Student: The target is a MarR-family DNA-binding transcriptional regulator from Actinomycetes, and the design is a 72-residue minibinder.

Target sequence: MNEHVDGQIGAVAALVRSTFLMNAVYSESAREFGLTQQQGQLLCVLMAQPYGMSELGAVLGLAKSSLTGLVDRTERNGLVQRKPDPQDSRAVRVALTRPGAKLAEEFYNETCRRVDKLTSEFAPAERDTLAALLGRIVMDNKVPTVFMEPDQPH

Starting design: SLTKPQQAAIAIAEQVVKNNPEKLALLRRGTAAAAKIKDEDKRFAMHSELIFAARVDSPEKLRKIVEEIEKQ

In silico complex, binder last:
């Protein structure tokens, strides 16, 4: 008899493979809004606040030249704008435009809807357990809240 | 009036400065003033400036931004 252990993957494999799933969901959602994945990430990060260029690079994990190109293209699309820092004329601040903020909200809501659907067949207790365990991981590892989730109990 | 995403950004900023009573009071004062601006583009820009000042700048710089918003 062929013995094959089936039906359950370990936590490491589950976490790693989940990043591929999240990336695919995010990228597909971004494409439907006419955005590249990086443009989608840029808009969502800027929903919470404007950023200086160096801080934005750190949050997005992008080298300066890649970030400059991304911001250039996104600004050309009218979705973000550069503003001089009033306290340092050589420093540049990036912020959403009003059309960019509207598009970011729509994209964020659609992406959240798609992610939520991944667990729609889970029992409520299972969804709560998943949120508690993943929540503990992200909080213990100080994952930034810059991506759209306010720290507000409602 | 501010949009729902703008209100969410204010809530995040309030959480960030919750242990600085001077900044928190200034942020709330600036939020109320920004919501009264009639011009949508100006209201949006002032909200953006307010958020940045609250999260990044000193209380002194935040106060100046709030005063500027109130003059709009």
């Amino acid at each position: 008899m062929n013995e094959h252990v089936d039906g359950q993957i370990g936590a490491v494999a589950a976490l790693v493979r989940s990043t591929f799933l999240m990336n695919a969901v995010y990228s597909e959602s971004a494409r439907e809004f006419g955005l590249t994945q990086q443009q989608g990430q840029l808009l969502c990060v800027l929903m919470a606040q404007p950023y200086g260029m160096s801080e934005l690079g750190a949050v997005l994990g992008l080298a300066k030249s890649s970030l400059t190109g991304l911001v250039d293209r996104t600004e050309r699309n009218g979705l973000v704008q550069r503003k001089p820092d009033p306290q340092d004329s050589r420093a540049v601040r990036v912020a959403l435009t009003r059309p960019g903020a509207k598009l970011a909200e729509e994209f964020y809501n659609e992406t959240c809807r798609r992610v939520d659907k991944l667990t729609s067949e889970f029992a409520p207790a299972e969804r709560d357990t998943l949120a508690a365990l993943l929540g503990r991981i992200v909080m213990d590892n100080k994952v930034p809240t810059v991506f759209m989730e306010p720290d507000q109990p409602h | 009036s501010l949009t729902k995403p703008q209100q969410a950004a204010i809530a995040i900023a309030e959480q960030v400065v919750k242990n600085n009573p001077e900044k928190l009071a200034l942020l709330r004062r600036g939020t109320a003033a920004a919501a009264k601006i009639k011009d949508e583009d100006k209201r949006f820009a002032m909200h953006s400036e307010l958020i940045f000042a609250a999260r990044v700048d000193s209380p002194e710089k935040l106060r100046k931004i709030v005063e500027e918003i109130e003059k709009q």

How does the binder sit?

Tutor: The structures and binding changes here are computed predictions, not observations. Helix 3 makes most contacts: Phe44 rests against target Leu96, Thr97, Arg98 and Ala101, while Glu40 and Asp41 pair with that arginine. Further along, Glu49 pairs with target Arg93, Phe52 lies against target Pro50 and Arg93, and Ile51 and Arg55 meet target Gln49. Helix 1 and Lys61 on helix 4 supply additional contacts.

Student: How does predicted affinity change with E49D?

Tutor: It rises, so we keep Asp49. The glutamate paired only with target Arg93, whereas aspartate also forms a salt bridge with target Lys83. The shorter side chain may hold its charge better between them. Binder Lys61 also gains a backbone hydrogen bond with target Gln87.

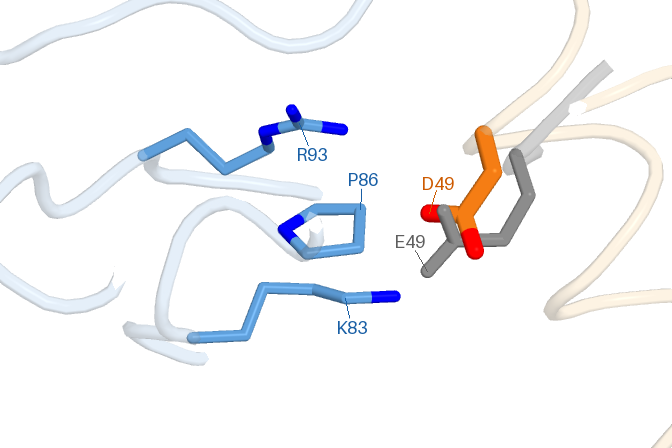
E49D near target Lys83, Pro86 and Arg93, with the old side chain gray, the new one orange and target residues blue. Here and below, any dashes link polar atoms that lie close in one sampled model; a bond that most other predictions lack is treated as absent in the text.

Student: Is K4E worth pursuing for binding?

Tutor: No, it is predicted to bind far worse, with no reliable placement on the target. Lys4 on helix 1 has no lasting target contact, so no lost interaction explains this. The charge reversal may be unfavorable near acidic target residues.

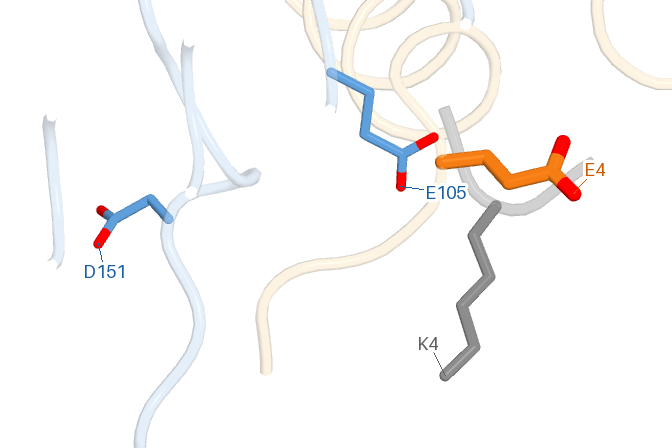
K4E with target Glu105 and Asp151.

Student: Does F52W bind more tightly than the best design so far?

Tutor: No, predicted binding is weaker. The larger ring meets the same target residues, Pro50, Tyr51 and Arg93. Binder Arg55 gains a salt bridge with target Glu55, but Lys61 loses its backbone hydrogen bond. In this setting, the extra bulk finds no new partner.

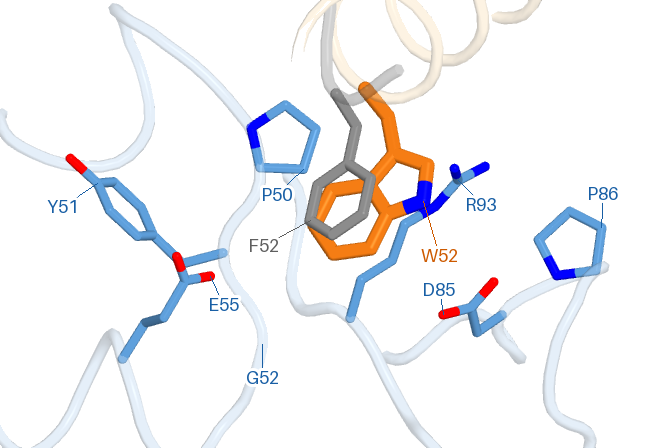
F52W with target Pro50, Tyr51, Asp85 and Arg93.

Student: Is A9G+R55A+K61R likely to make the binder stickier?

Tutor: No, it is expected to be far less sticky, and its position becomes uncertain. Previously, Ala9 grazed target Met47 and Ala48, Arg55 hydrogen-bonded to target Gln49, and Lys61 held target Gln87. Glycine could loosen helix 1, but the three effects cannot be separated.

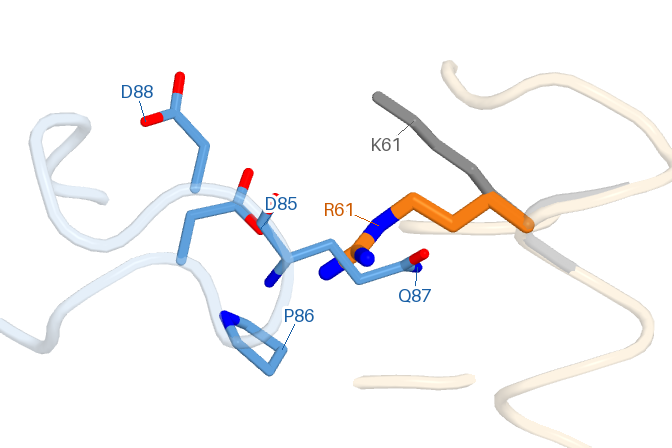
K61R near target Asp85 and Gln87, with the variant laid onto the earlier pose.

Student: Is binding enhanced by A8K?

Tutor: No, it is greatly diminished in the prediction, which yields no dependable complex. Ala8 has no persistent target contact. Perhaps a long, charged side chain fits poorly where helix 1 approaches the target's Phe147 and Met148.

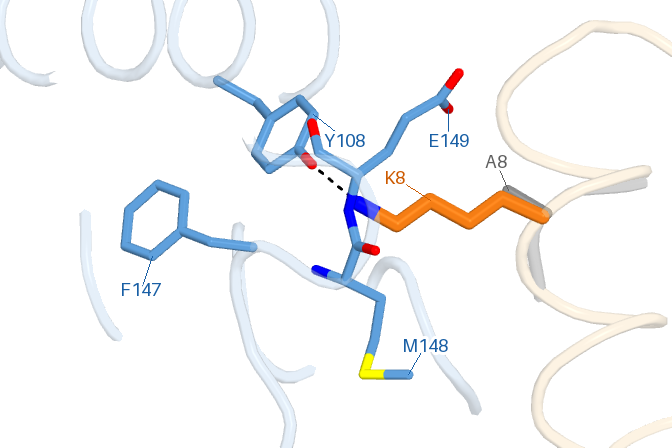
A8K with target Tyr108, Phe147 and Met148.

Student: What does Q15L+E40I+R55T do to predicted affinity?

Tutor: It falls sharply, with no trustworthy docking. Gln15 had no regular partner, but isoleucine cannot reproduce Glu40's salt bridge with target Arg98, and threonine has less reach than Arg55 toward target Gln49. Any of the three could contribute.

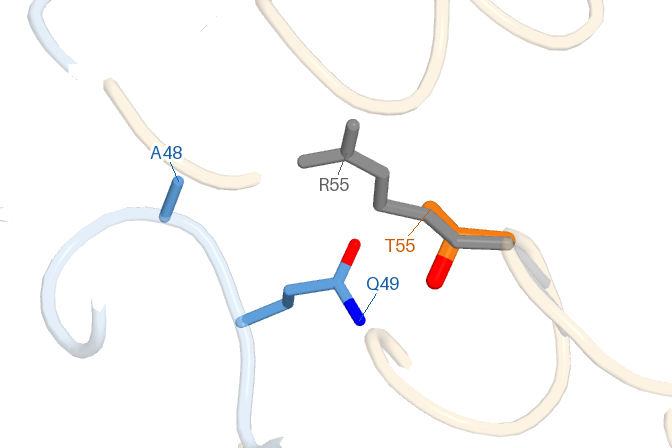
R55T near target Ala48 and Gln49, with the variant laid onto the earlier pose.

Student: Is P5I+E40Y+D49Y+I65H worth pursuing?

Tutor: No, modelled binding is far worse and the arrangement is unresolved. Pro5 rested on target Glu105, and Ile65 brushed target Pro86 and Gln87. The tyrosines remove the charges that paired with target Arg98, Lys83 and Arg93, a plausible cost that this round cannot isolate.

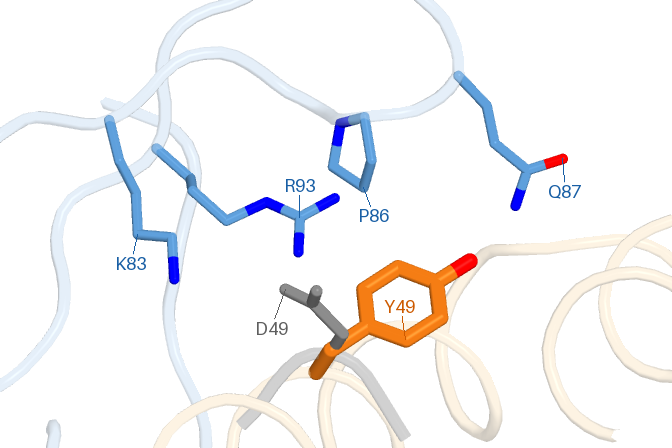
D49Y near target Lys83 and Arg93, with the variant laid onto the earlier pose.

Student: Does R55K bind more tightly than the best design so far?

Tutor: No, predicted binding is much weaker, without a convincing bound position. Arg55 lay against target Gln49 and hydrogen-bonded to it. Lysine keeps the charge but changes the shape and bonding geometry. Charge alone evidently does not suffice here, though the contacts hardly explain so large a drop.

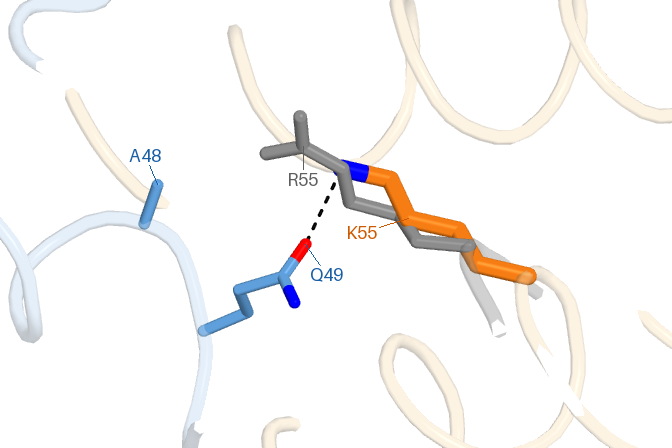
R55K with target Ala48 and Gln49.

Student: Is I12E likely to make it stickier?

Tutor: No, it is predicted to be much less sticky, and no clear binding mode emerges. Ile12 on helix 1 lies against target Met148. Glutamate puts a charge into that nonpolar contact, probably giving up water without finding a partner.

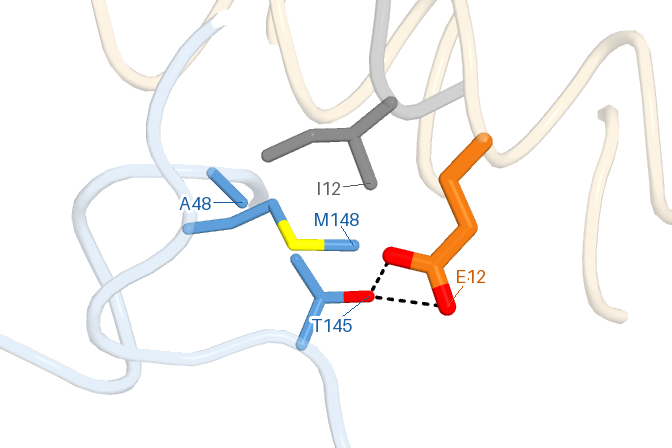
I12E with target Ala48, Thr145 and Met148.

Student: Does E40D+A45L+R55N enhance binding?

Tutor: No, computed binding is greatly diminished, and the placement is unreliable. Aspartate shortens Glu40's reach toward target Arg98, leucine adds bulk where Ala45 skimmed target Lys83, and asparagine replaces the arginine contacting target Gln49. Their individual costs are unknown.

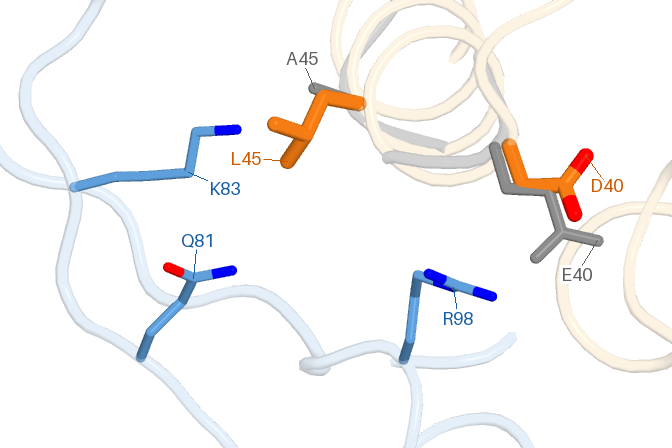
A45L+E40D near target Gln81, Lys83 and Arg98, with the variant laid onto the earlier pose.

Student: How does predicted affinity respond to F44R?

Tutor: It drops steeply, leaving no credible docked structure. Phe44 covers the target patch running from Leu96 to Ala101. Arginine removes that flat, nonpolar ring and brings a positive charge beside target Arg98, both likely penalties.

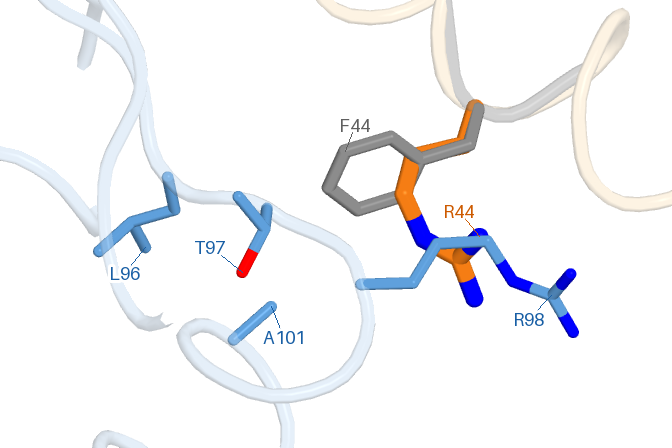
F44R near target Leu96, Thr97, Arg98 and Ala101, with the variant laid onto the earlier pose.

Student: Is V16Q+I51M+F52W+V56T worth pursuing?

Tutor: Yes, it is predicted to bind better, and all four carry forward. Trp52 keeps the ring's old contacts, adds target Gly52 and Asp85, and hydrogen-bonds to that aspartate. Met51 still meets target Gln49, Gln16 grazes target Gln49 and Thr145, and Thr56 loses valine's faint contact. Elsewhere, Arg55 pairs with target Glu55 and Ile65 settles against target Pro86, while Asp49 lets go of target Lys83. Since F52W alone fared worse, the accompanying substitutions may help seat the ring.

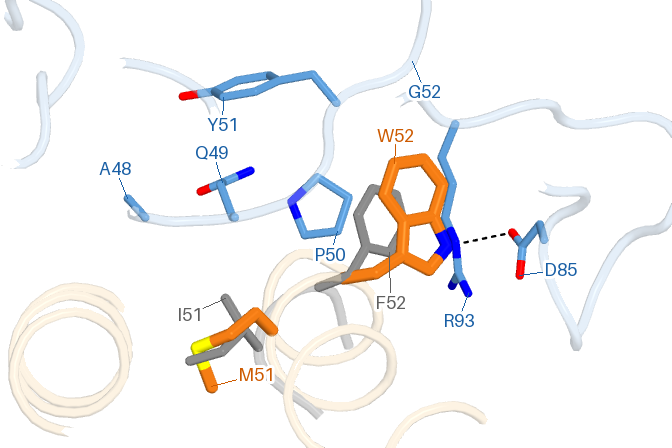
F52W+I51M with target Gln49, Pro50, Tyr51, Gly52, Asp85 and Arg93.

Student: Does P5V+A8M+M51I bind more tightly than this new best design?

Tutor: No, modelled binding is weaker. Val5 adds target Met47, Met8 reaches target Met47 and Met148, and Ile51 adds target Pro50. However, Trp52 loses target Gly52 and Ile65 loses target Gln87. Gains around helix 1 may come at the expense of fit elsewhere.

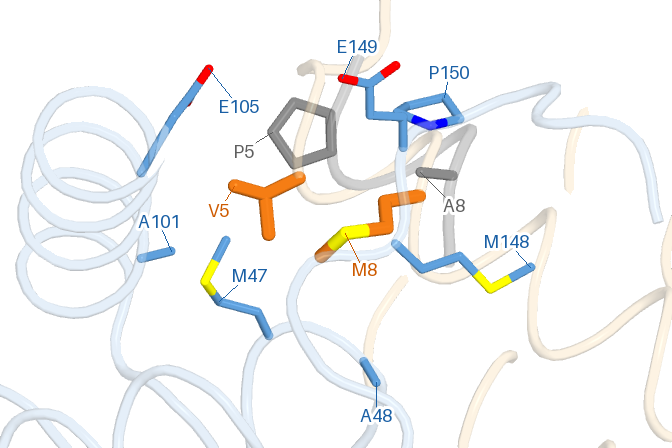
P5V+A8M with target Met47, Glu105 and Met148.

Student: Is P5E+M51I+W52K likely to be stickier?

Tutor: No, it is expected to be far less sticky, with no well-defined complex. Glu5 puts an acid where proline met target Glu105, Ile51 adds branching beside target Gln49, and Lys52 replaces the broad ring with a positive charge near target Arg93. Repulsion and lost packing are both plausible.

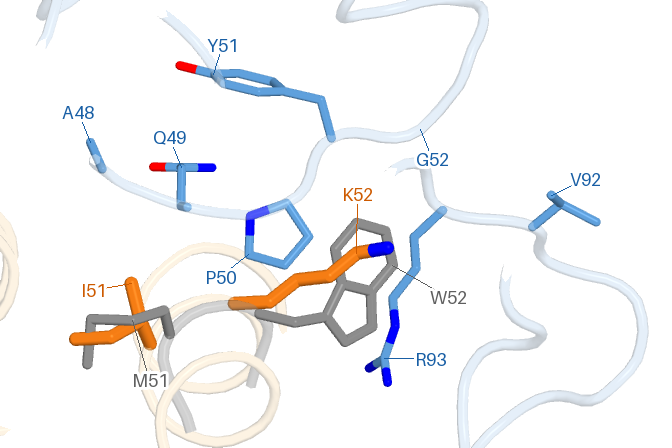
W52K+M51I near target Gln49, Pro50 and Arg93, with the variant laid onto the earlier pose.

Student: Is binding enhanced by E40L?

Tutor: No, predicted binding is greatly diminished. Leucine still lies against target Arg98 but cannot form glutamate's salt bridge. Ile65 also loses target Pro86 and Gln87, though Pro5 gains target Met47 and Asp49 regains target Lys83. This single substitution suggests that position 40 needs charge as well as contact.

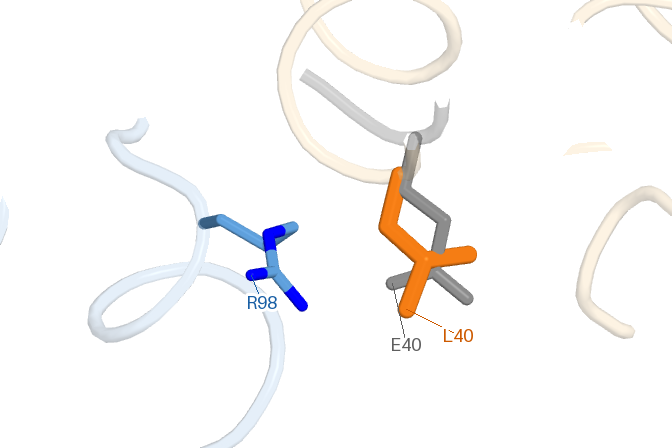
E40L with target Arg98.

Student: What happens to predicted affinity with I10V+R55A+I65T?

Tutor: It rises, and we keep all three. Thr65 trades isoleucine's packing against target Pro86 and Gln87 for a hydrogen bond to that glutamine. Ala55 gives up the salt bridge with target Glu55 and only brushes target Gln49, while position 10 remains without a steady target contact. The new hydrogen bond may help, but credit is shared. Arg55 is dispensable in this setting, which cautions against blaming its loss for earlier combined results.

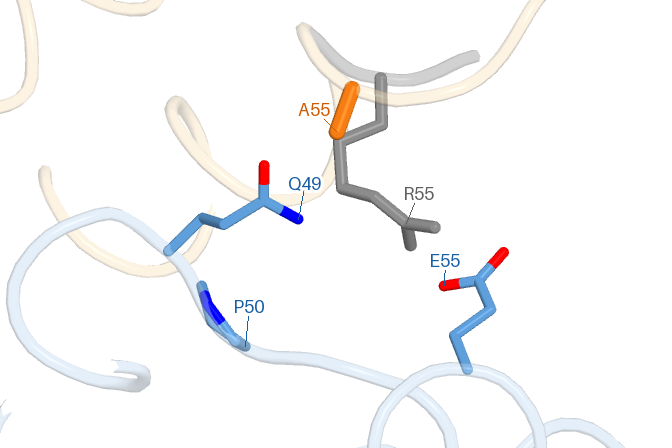
R55A with target Gln49, Pro50 and Glu55.

Student: Is D41Y+F44Y+E60I worth pursuing?

Tutor: No, it is predicted to bind far worse, and the binder shifts. Tyr41 exchanges its salt bridge for hydrogen bonds to target Gln81 and the Leu96 backbone, and covers much of Phe44's former patch. Tyr44 moves toward target Met47, hydrogen-bonding to the target backbone at Leu46 and Leu96. Ile60 loses a faint contact with target Gln87. Although binder Asp39 picks up target Arg98, Glu40 leaves it and approaches the like-charged target Glu105. The new bonds apparently cannot compensate for this rearrangement.

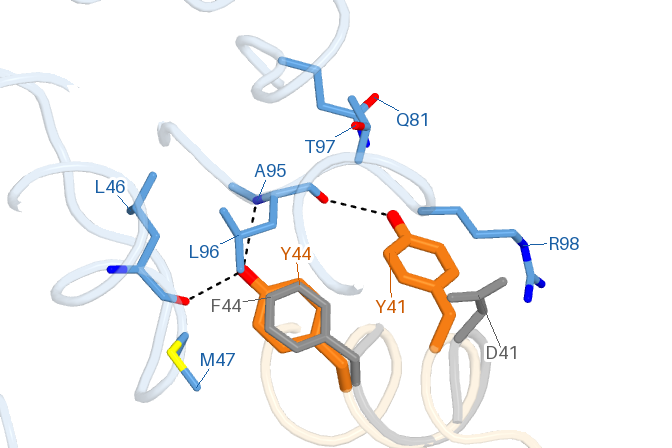
F44Y+D41Y near target Leu46, Met47, Gln81, Leu96 and Arg98, with the old binder laid onto the new pose.

Student: Does A8E+E40Q+F44I+K61H bind more tightly than the best design so far?

Tutor: No, computed binding is much weaker and the binder's location is uncertain. Glu8 brings charge beside target Met148, Gln40 neutralizes a partner of target Arg98, and Ile44 removes the aromatic ring. His61 replaces a lysine that paired with target Asp85 and held target Gln87. Several losses may add up.

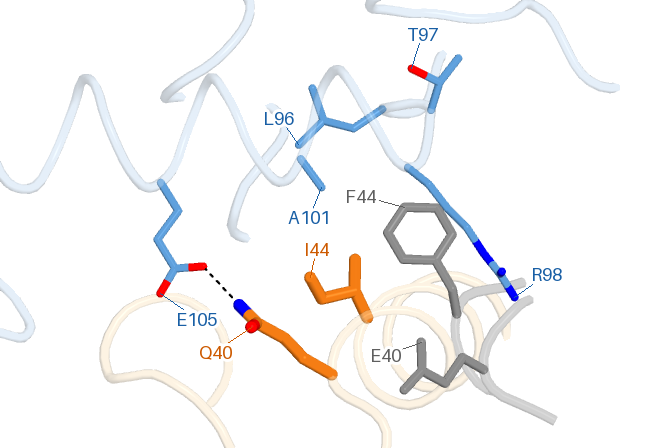
F44I+E40Q with target Leu96, Arg98 and Ala101.

Student: Is P5R+A9T+Q16D+W52Y likely to be stickier?

Tutor: No, it is predicted to be less sticky. Arg5 gains a salt bridge with target Glu105 and wider packing, Thr9 adds target Met148, and Asp49 regains target Lys83. Asp16 loses a light contact with target Gln49, while Tyr52 keeps the hydrogen bond to target Asp85 but loses target Gly52. These contacts do not clearly explain the decline.

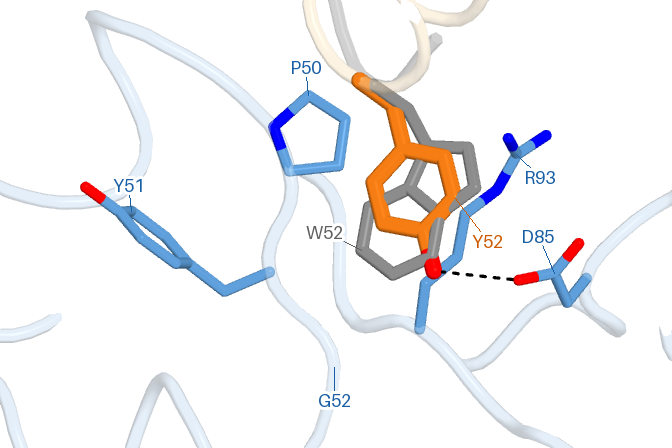
W52Y with target Pro50, Tyr51, Gly52, Asp85 and Arg93.

Student: Which design comes out best overall?

Tutor: The one carrying I10V+V16Q+E49D+I51M+F52W+R55A+V56T+I65T. It is predicted to bind far better than the start, with a confidently modelled interface.

Final design: SLTKPQQAAVAIAEQQVKNNPEKLALLRRGTAAAAKIKDEDKRFAMHSDLMWAAATDSPEKLRKTVEEIEKQ

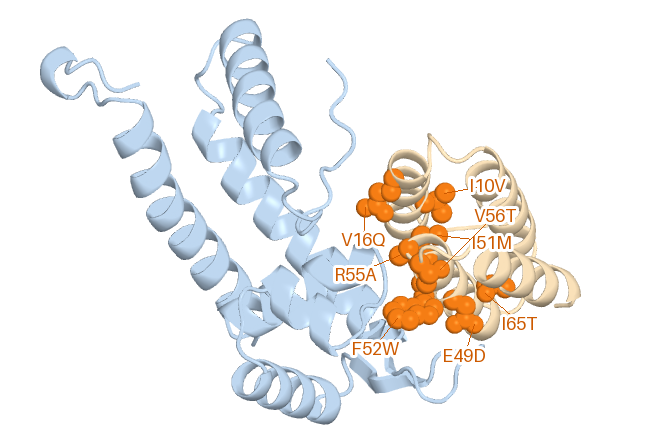
The whole final complex, with the target pale blue, the binder pale orange and side chains that differ from the start as orange spheres.

Student: So what does this target want from a binder?

Tutor: The predictions favor aromatic contacts on helix 3 flanked by acids. Phe44 covers target Leu96 through Ala101, Glu40 and Asp41 pair with target Arg98, and the short Asp49 pairs with target Arg93. Trp52 spans target Pro50, Tyr51 and Arg93 and hydrogen-bonds to target Asp85, but it is favored only in combination, in designs that include Met51 against target Gln49.

On helix 4, they favor Lys61 and a small polar Thr65, both engaging target Gln87. On helix 1, they favor compact Pro5 and Ala9, with nonpolar Ile12 against target Met148.

They argue against replacing Glu40's charge with a hydrophobic side chain, and against arginine at 44, glutamate at 4 or 12, and lysine at 8. Position 55 depends on context: lysine fares badly, yet alanine belongs to the best design. Extra contacts also deserve caution when they come with a poorer fit elsewhere.